Scientist: The target is an ABM domain-containing protein from a Candidatus Bathyarchaeota archaeon, possibly just one domain of it. The site spans helices, strands and adjoining loops, and the binder is an antibody Fv.

Target sequence: MFIVVYHYKVPPEKAREYVLLERRAMEICLEHGCLGIELYRDAEDPSHWMEIERFRDEEHYLKVREAVEGDERMKRLYEEFANLIDVERCEAEKRIYLRML

Starting VH and VL: VH: DVQLQESGPSLVKPSQTLSLTCSVTGDSVTINEWSWIRKFPGNRLEYMGYVDLFGMRHYNPSLKSRISITRDTSKNQYYLDLNSVTTEDTATYYCANNRVGYWGQGTLVTVSA VL: DIVLTQSPATLSVTPGNSVSLSCRASQSALKLLHWYQQKSHESPRLLIKAGKTLESGIPSRFSGSGSGTDFTLSINSVETEDFGMYFCQQNTGSHYTFGGGTKLEIK

Predicted structure:
Amino acid sequence: MFIVVYHYKVPPEKAREYVLLERRAMEICLEHGCLGIELYRDAEDPSHWMEIERFRDEEHYLKVREAVEGDERMKRLYEEFANLIDVERCEAEKRIYLRML
Amino acid sequence: DVQLQESGPSLVKPSQTLSLTCSVTGDSVTINEWSWIRKFPGNRLEYMGYVDLFGMRHYNPSLKSRISITRDTSKNQYYLDLNSVTTEDTATYYCANNRVGYWGQGTLVTVSA
Amino acid sequence: DIVLTQSPATLSVTPGNSVSLSCRASQSALKLLHWYQQKSHESPRLLIKAGKTLESGIPSRFSGSGSGTDFTLSINSVETEDFGMYFCQQNTGSHYTFGGGTKLEIK
């Protein structure tokens, strides 16, 4: 099991719009073979989000990532995400975790 | 072909904000990942940060308290602001696109009193 | 942070001979390791993407191999234009890092 975890901020007033965009992106990622995507919001800080993306292994992750990045539907979504997020100057952190148990 | 060009001051005083512009032609600043990278005297390269495909900023942890990367889609430019500079921030600054395939020519910024 | 350790720091070679440059990562960089060449007074130039994919316009005497923690850039029959600095770079998480570089110089 290979997971990619994102931590980032989304202004609370944009949360509804963000979830709608994320749902569309999630469907495309699952079609390309991602094993699952989970989206959480911090219980104390409503602007802080955590996203977990699951893959079988490193090779699977790289294959899915390339396929998603090349998908024409995702290119359109990137523009919609940018229009929503870029003006807010939101920060993100990405880490990869390998299953130990 | 994608072309990147850095512009901004060549000399900045300590404690001031270093502000640089990257002008992009041949690609849109909203479609790719866009980076700032610097080379210190002695040939050490440091990745400063980038804006990802979703518009999220990813910063080098050592710079996170004083770095900001922004974009202006109407001018097809993106920017670096580095606050509270010291002489240790003297470096050649490069802008670069997605996976660092295309680099600007670089601009030397000296931080000196 | 993923620390990239390049060795040797300096490599002296006679043109026509072949060389290998090493980049070792402190933890897995997957296949997301790239090789750059930087000559004096020039911007870095991408040579090898994703460990082994040769960039367009780069001579076939350059090749990359490895994955995970151990990566190698090979130059078959070094030419005089190949002298300069070589850097590896990884982009597996949010914090991208470079190796310290290997200087390739004439023997």

Colleague: All structures and outcomes here are computed predictions, not measurements. Numbering runs sequentially along each chain. Antibody residues carry VH or VL, and the others belong to the target. Each design mutates the baseline, the best design so far.

Scientist: What does VL S94A, in CDR-L3, do?

Colleague: Predicted affinity decreases sharply. VL Ser94 lies against Glu93 and Lys94 and hydrogen-bonds to the Lys94 backbone through both its backbone and its side chain. The alanine design has no reliable pose, suggesting that the hydroxyl helps anchor the loop.

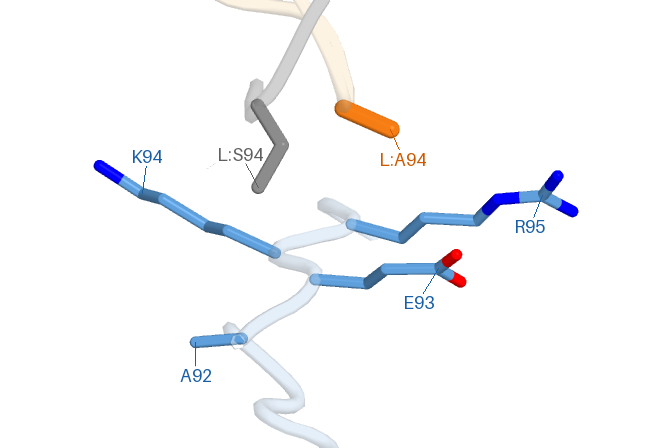
VL S94A, overlaid on the baseline pose near Glu93 and Lys94, with the old side chain gray, the new one orange and target residues blue. Throughout, dashed lines are the polar contacts of just the one model drawn; some don't hold up in repeat predictions, and the text doesn't count them.

Scientist: And VH H58W, in CDR-H2?

Colleague: It scores far below the baseline. VH His58 rests on Ala92 and hydrogen-bonds to its backbone. Tryptophan leaves the pose uncertain, perhaps because its larger ring cannot keep that geometry.

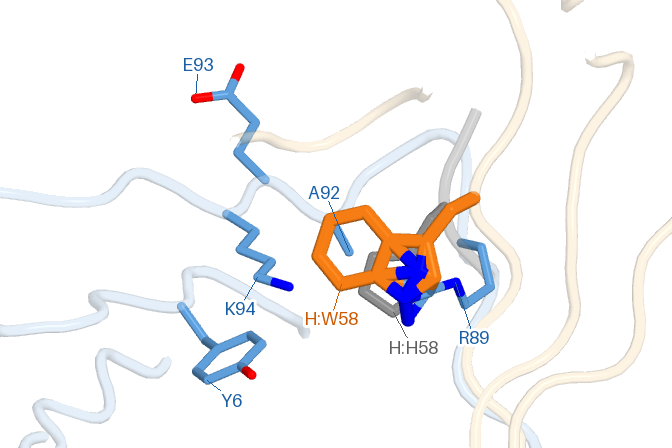
VH H58W near Ala92, Glu93 and Lys94.

Scientist: Suppose we combine VH M56W, R57F and R99H with VL L30N.

Colleague: That is predicted to be highly damaging. VH Met56 contacts Tyr8, Ile85, Cys90 and Ala92, while VH Arg57 and VH Arg99 form salt bridges to Asp86 and Glu69, respectively. VL Leu30 touches Phe2, Glu58 and Tyr61. No dependable pose emerges, and the blame cannot be assigned to one mutation.

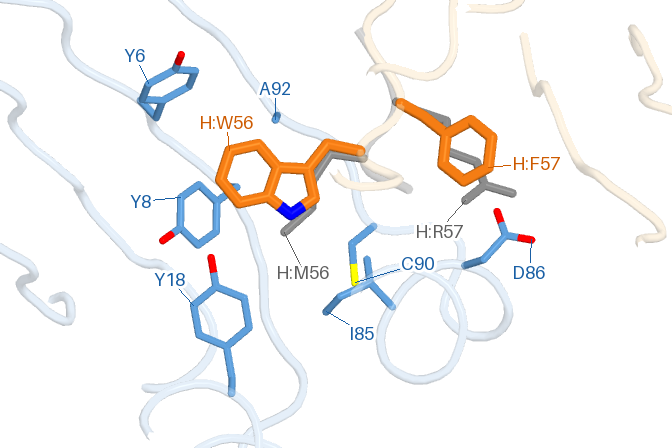
VH M56W and R57F, overlaid on the baseline pose near Tyr8, Ile85, Asp86 and Cys90.

Scientist: What about VH Y59W and R99D with VL S28N and L32K?

Colleague: The set is computed to be very unfavorable, with no settled pose. In the baseline, VH Tyr59 meets Glu91, VL Ser28 has no consistent contact, and VL Leu32 touches Leu62 and Arg65. Aspartate at VH 99 could repel Glu69, and lysine at VL 32 could repel Arg65, but neither is tested alone.

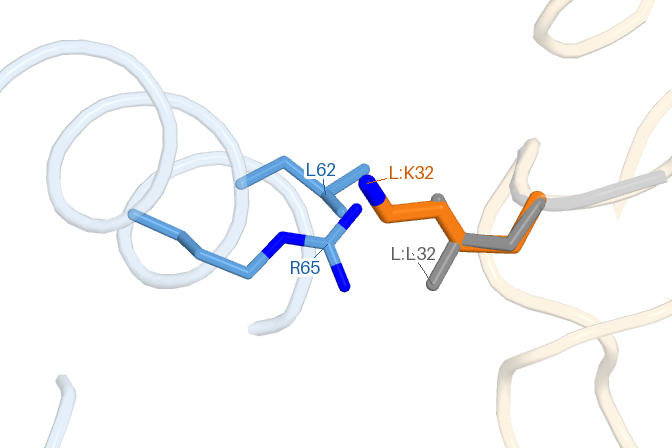
VL L32K, overlaid on the baseline pose beside Leu62 and Arg65.

Scientist: How does VH R99Y, in CDR-H3, fare alone?

Colleague: Predicted affinity decreases steeply, and the pose becomes unreliable. VH Arg99 sits near the like-charged Arg65 but pairs with Glu69. Tyrosine removes both the repulsion and the salt bridge, so the bridge probably matters more.

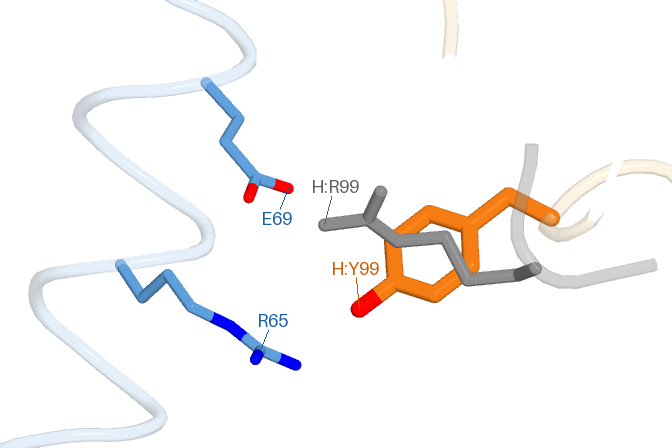
VH R99Y, overlaid on the baseline pose beside Arg65 and Glu69.

Scientist: And VL L30P, in CDR-L1?

Colleague: It is predicted to be severely damaging. VL Leu30 lies against Phe2, Glu58 and Tyr61, whereas the proline design finds no clear placement. Proline offers less reach and restricts the backbone, which may distort the loop.

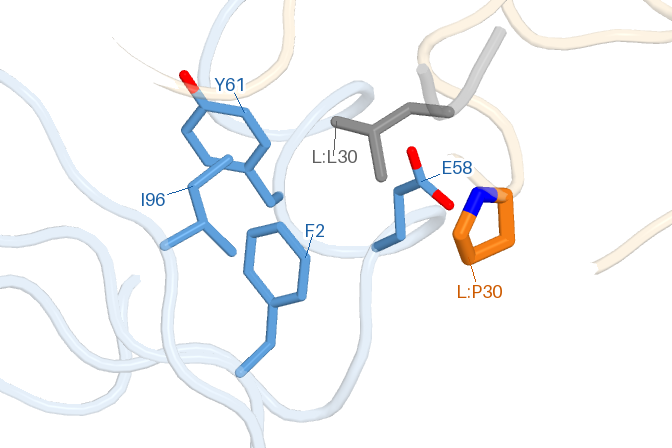
VL L30P near Phe2, Glu58, Tyr61 and Ile96.

Scientist: What happens with VH H58D plus VL T92L?

Colleague: The pair scores far below the baseline, without a trustworthy pose. VL Thr92 only grazes Lys94 and Ile96. Aspartate at VH 58 may give up the bond to Ala92 while bringing negative charge near Glu93, though the two mutations cannot be separated.

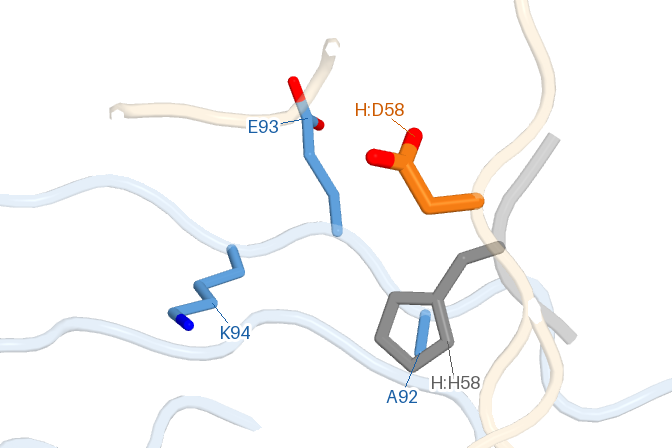
VH H58D near Ala92, Glu93 and Lys94.

Scientist: What does VL L32F do in CDR-L1?

Colleague: Predicted affinity increases, and this becomes the baseline. Where leucine touches Leu62 and Arg65, phenylalanine keeps Leu62 and reaches Phe2, Glu58, Tyr61 and Ile96. The ring seems to fill this largely hydrophobic patch better, and VH Arg99 now rests against Arg65.

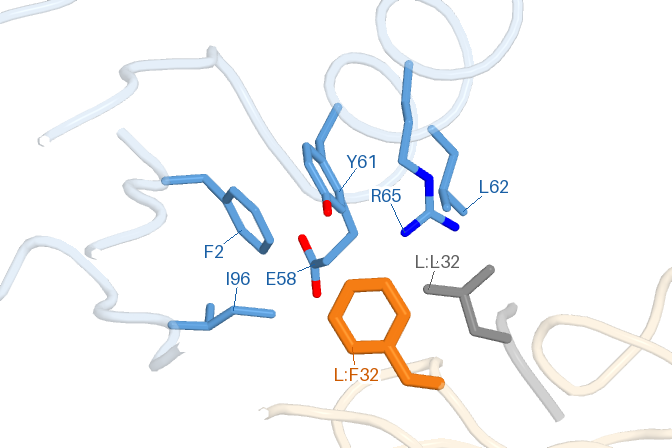
VL L32F among Phe2, Glu58, Tyr61, Leu62, Arg65 and Ile96.

Scientist: How about VH R57E, in CDR-H2?

Colleague: It is computed to be strongly unfavorable. VH Arg57 bridges to Asp86, lies along Arg89 and Glu91, and pairs its backbone with Cys90 and Ala92. Glutamate yields no convincing pose, plausibly because Asp86 and Glu91 repel it.

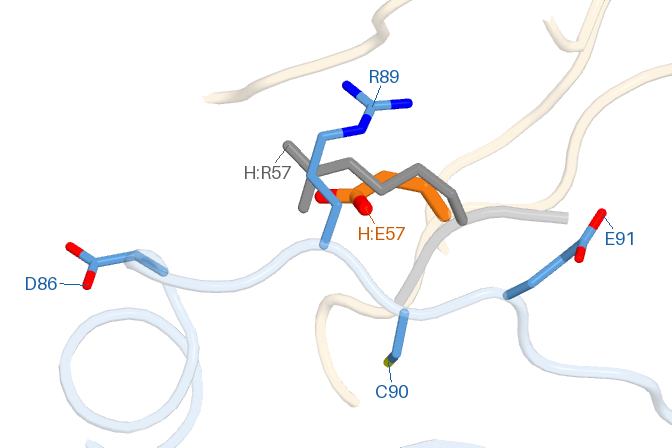
VH R57E near Asp86, Arg89, Cys90 and Glu91.

Scientist: And VH L53Q, in CDR-H2, with VL K31S, in CDR-L1?

Colleague: Together they score above the baseline, so both carry forward. VL Lys31 has no stable contact in that baseline, while serine hydrogen-bonds to Glu58 through backbone and side chain. Glutamine at VH 53 keeps leucine's contact with Tyr78 but drops the one with Glu69, and VH Thr30 gains Glu79. The serine bonds may help, but neither mutation is isolated.

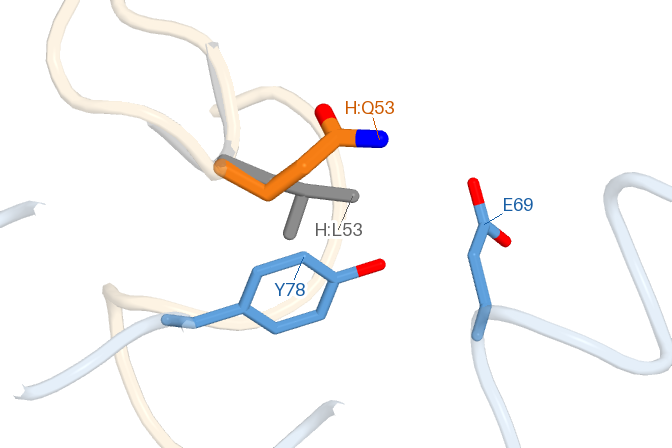
VH L53Q beside Glu69 and Tyr78.

Scientist: What about VH M56F by itself?

Colleague: It is predicted to be tolerated, with little change, so the baseline stays. Methionine and phenylalanine both contact Tyr8, Tyr18, Ile85, Cys90 and Ala92. Either hydrophobic side chain apparently suits this pocket.

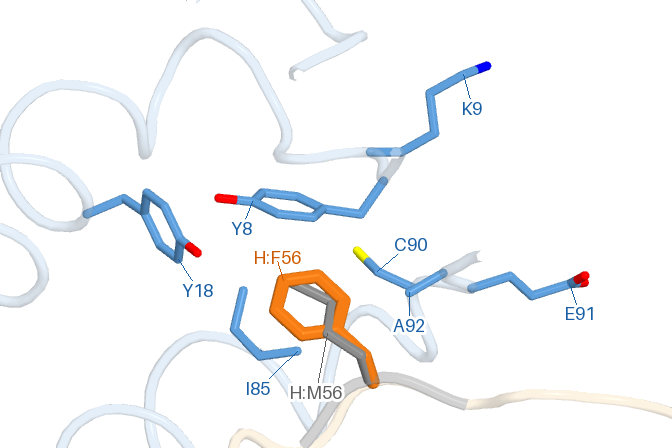
VH M56F among Tyr8, Tyr18, Ile85, Cys90 and Ala92.

Scientist: What comes of VH I31H, in CDR-H1?

Colleague: That is predicted to be advantageous and joins the baseline. Isoleucine touches Lys75 and Tyr78. Histidine keeps Lys75 and trades Tyr78 for a hydrogen bond to Glu79, so a polar ring may better suit this charged helix surface.

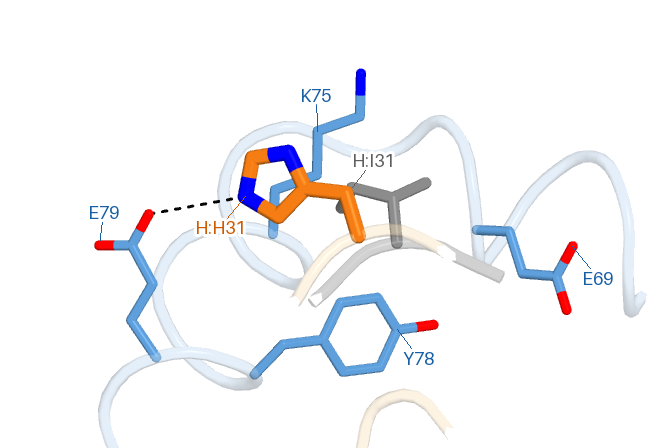
VH I31H near Lys75, Tyr78 and Glu79.

Scientist: Suppose we pair VH T30R with VL F32H.

Colleague: Predicted affinity decreases greatly. Arginine at VH 30 gives up threonine's contact with Tyr78 and hydrogen-bonds to Asn83 and the Glu79 backbone, while VH His31 loses its Glu79 bond. Histidine at VL 32 bonds to Glu58 but loses Phe2, Leu62 and Ile96. The new polar contacts may not repay the lost hydrophobic packing, although either mutation could be responsible.

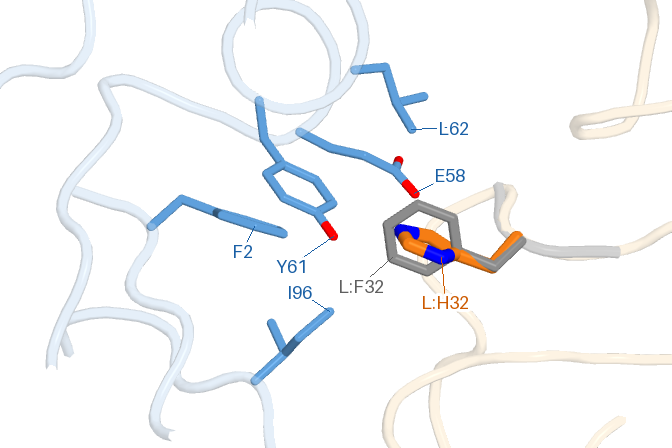
VL F32H among Phe2, Glu58, Tyr61, Leu62 and Ile96.

Scientist: And VH M56F with VL G93N, in CDR-L3?

Colleague: This design scores about level with the baseline and is not kept. VH Phe56 again matches methionine's contacts. VL Gly93 only brushes Lys94, whereas asparagine lies against Arg95 and hydrogen-bonds to the Ile96 backbone. Why these additions bring no gain is unclear.

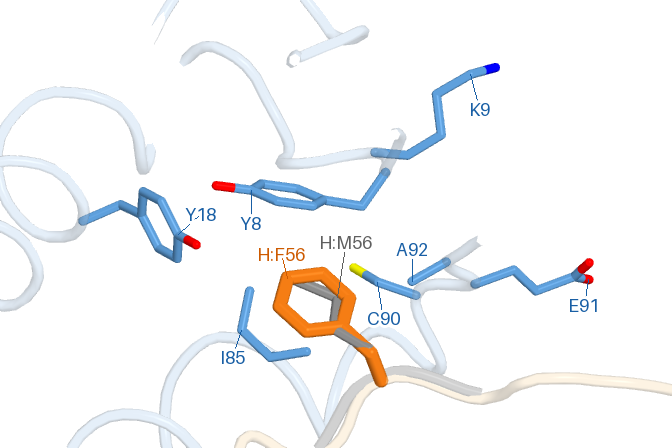
VH M56F near Tyr8, Tyr18, Ile85, Cys90 and Ala92.

Scientist: What if VH M56F and R57T come with VL T92I and G93N?

Colleague: That combination is computed to be favorable, and all four enter the baseline. Threonine at VH 57 gives up the Asp86 salt bridge, keeps the backbone pairing with Cys90 and Ala92, and adds a side-chain bond to the Cys90 backbone. VH Phe56 also reaches Val10, VH His58 gains Glu93, and VH His31 loses its Glu79 bond. VL Asn93 bonds to Ile96 as before, while VL Ile92 makes only glancing contact. Since the other two mutations are neutral as a pair, the gain presumably needs VH R57T, VL T92I or both.

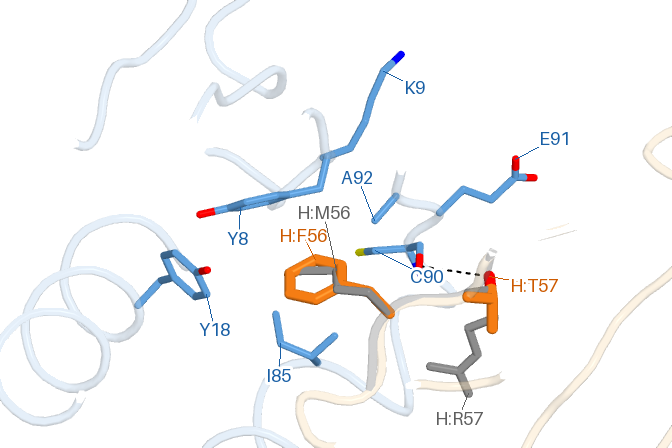
VH M56F and R57T near Tyr8, Tyr18, Ile85, Cys90, Glu91 and Ala92.

Scientist: How does VL S94F fare?

Colleague: It scores far below the baseline. The ring adds contacts with Tyr6 and Ala92 but loses serine's hydrogen bonds to Lys94. VH Phe56 also loses Val10 and Tyr18, and VH Gln53 loses a bond it makes to Glu69 in this baseline. As with alanine, the missing hydroxyl is a likely cause.

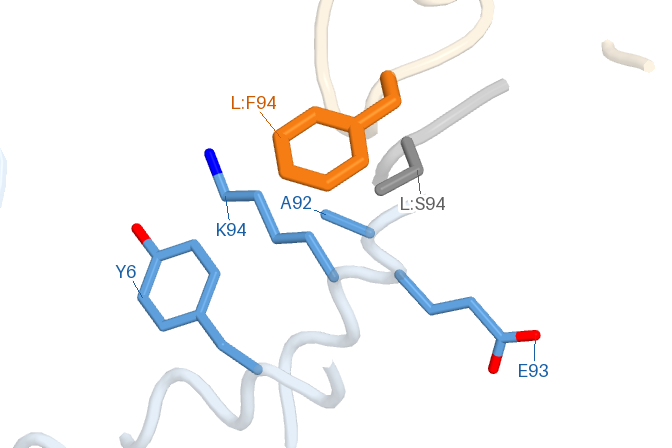
VL S94F near Tyr6, Ala92, Glu93 and Lys94.

Scientist: And VL S31R?

Colleague: Predicted affinity is essentially unchanged, so serine stays. Arginine rests against Glu58 without serine's hydrogen bonds, and VL Leu30 gains contact with Glu58 too. Those bonds therefore seem replaceable.

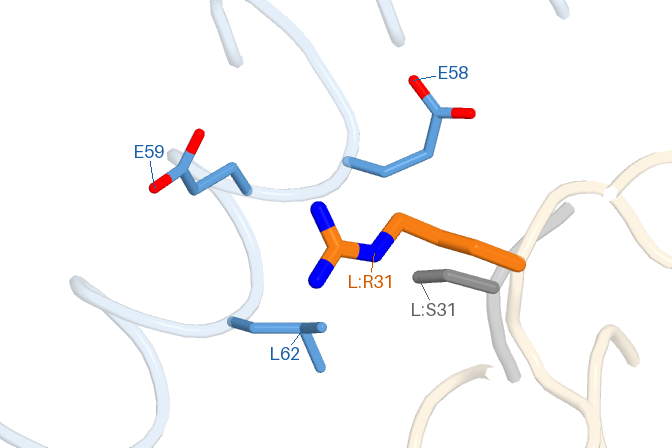
VL S31R near Glu58, Glu59 and Leu62.

Scientist: What about VL S94K?

Colleague: It is predicted to be very damaging. Lysine forms a salt bridge with Glu93 and keeps the backbone pairing with Lys94, but serine's side-chain bond disappears, and VH His58 loses Glu93. The charge pair apparently cannot replace that small hydroxyl.

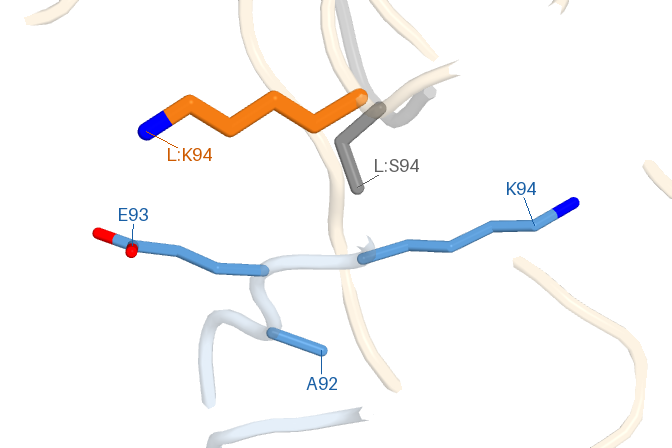
VL S94K near Ala92, Glu93 and Lys94.

Scientist: Which design is best overall?

Colleague: The one carrying VH I31H, L53Q, M56F and R57T with VL K31S, L32F, T92I and G93N. It scores far above the start, with a confidently predicted interface.

Final VH and VL: VH: DVQLQESGPSLVKPSQTLSLTCSVTGDSVTHNEWSWIRKFPGNRLEYMGYVDQFGFTHYNPSLKSRISITRDTSKNQYYLDLNSVTTEDTATYYCANNRVGYWGQGTLVTVSA VL: DIVLTQSPATLSVTPGNSVSLSCRASQSALSFLHWYQQKSHESPRLLIKAGKTLESGIPSRFSGSGSGTDFTLSINSVETEDFGMYFCQQNINSHYTFGGGTKLEIK

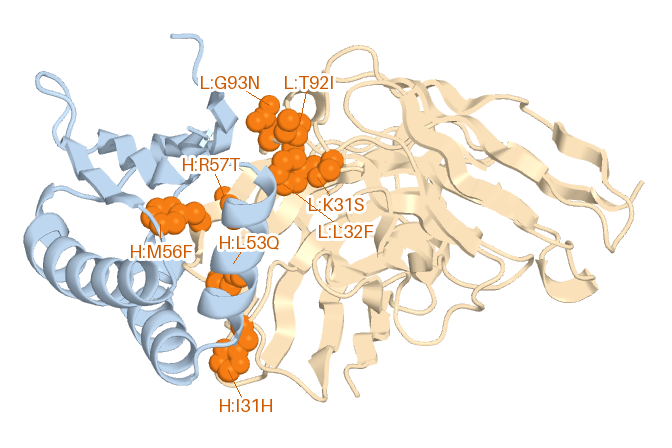
The final complex, with the target pale blue, the binder pale orange and side chains that differ from the start as orange spheres.

Scientist: So what does this target want from a binder?

Colleague: The predictions favor backbone hydrogen bonds along the stretch from Cys90 to Ile96. That means serine at VL 94 and histidine at VH 58, with threonine at VH 57 and asparagine at VL 93 supported only in combination.

They also favor hydrophobic packing: phenylalanine at VL 32 against Phe2, Tyr61, Leu62 and Ile96, and methionine or phenylalanine at VH 56 by Tyr8 and Ile85. VH Phe54 covers Met74, Tyr78 and Phe81, though it is never varied. On the charged helix surfaces, they prefer arginine at VH 99 for Glu69 and histidine at VH 31 near Lys75, while VL 31 accepts serine or arginine.

They argue against replacing VL Ser94, and against glutamate at VH 57, tryptophan at VH 58, tyrosine at VH 99 and proline at VL 30. Polar residues at VL 32 also look risky, although they appear only alongside other mutations.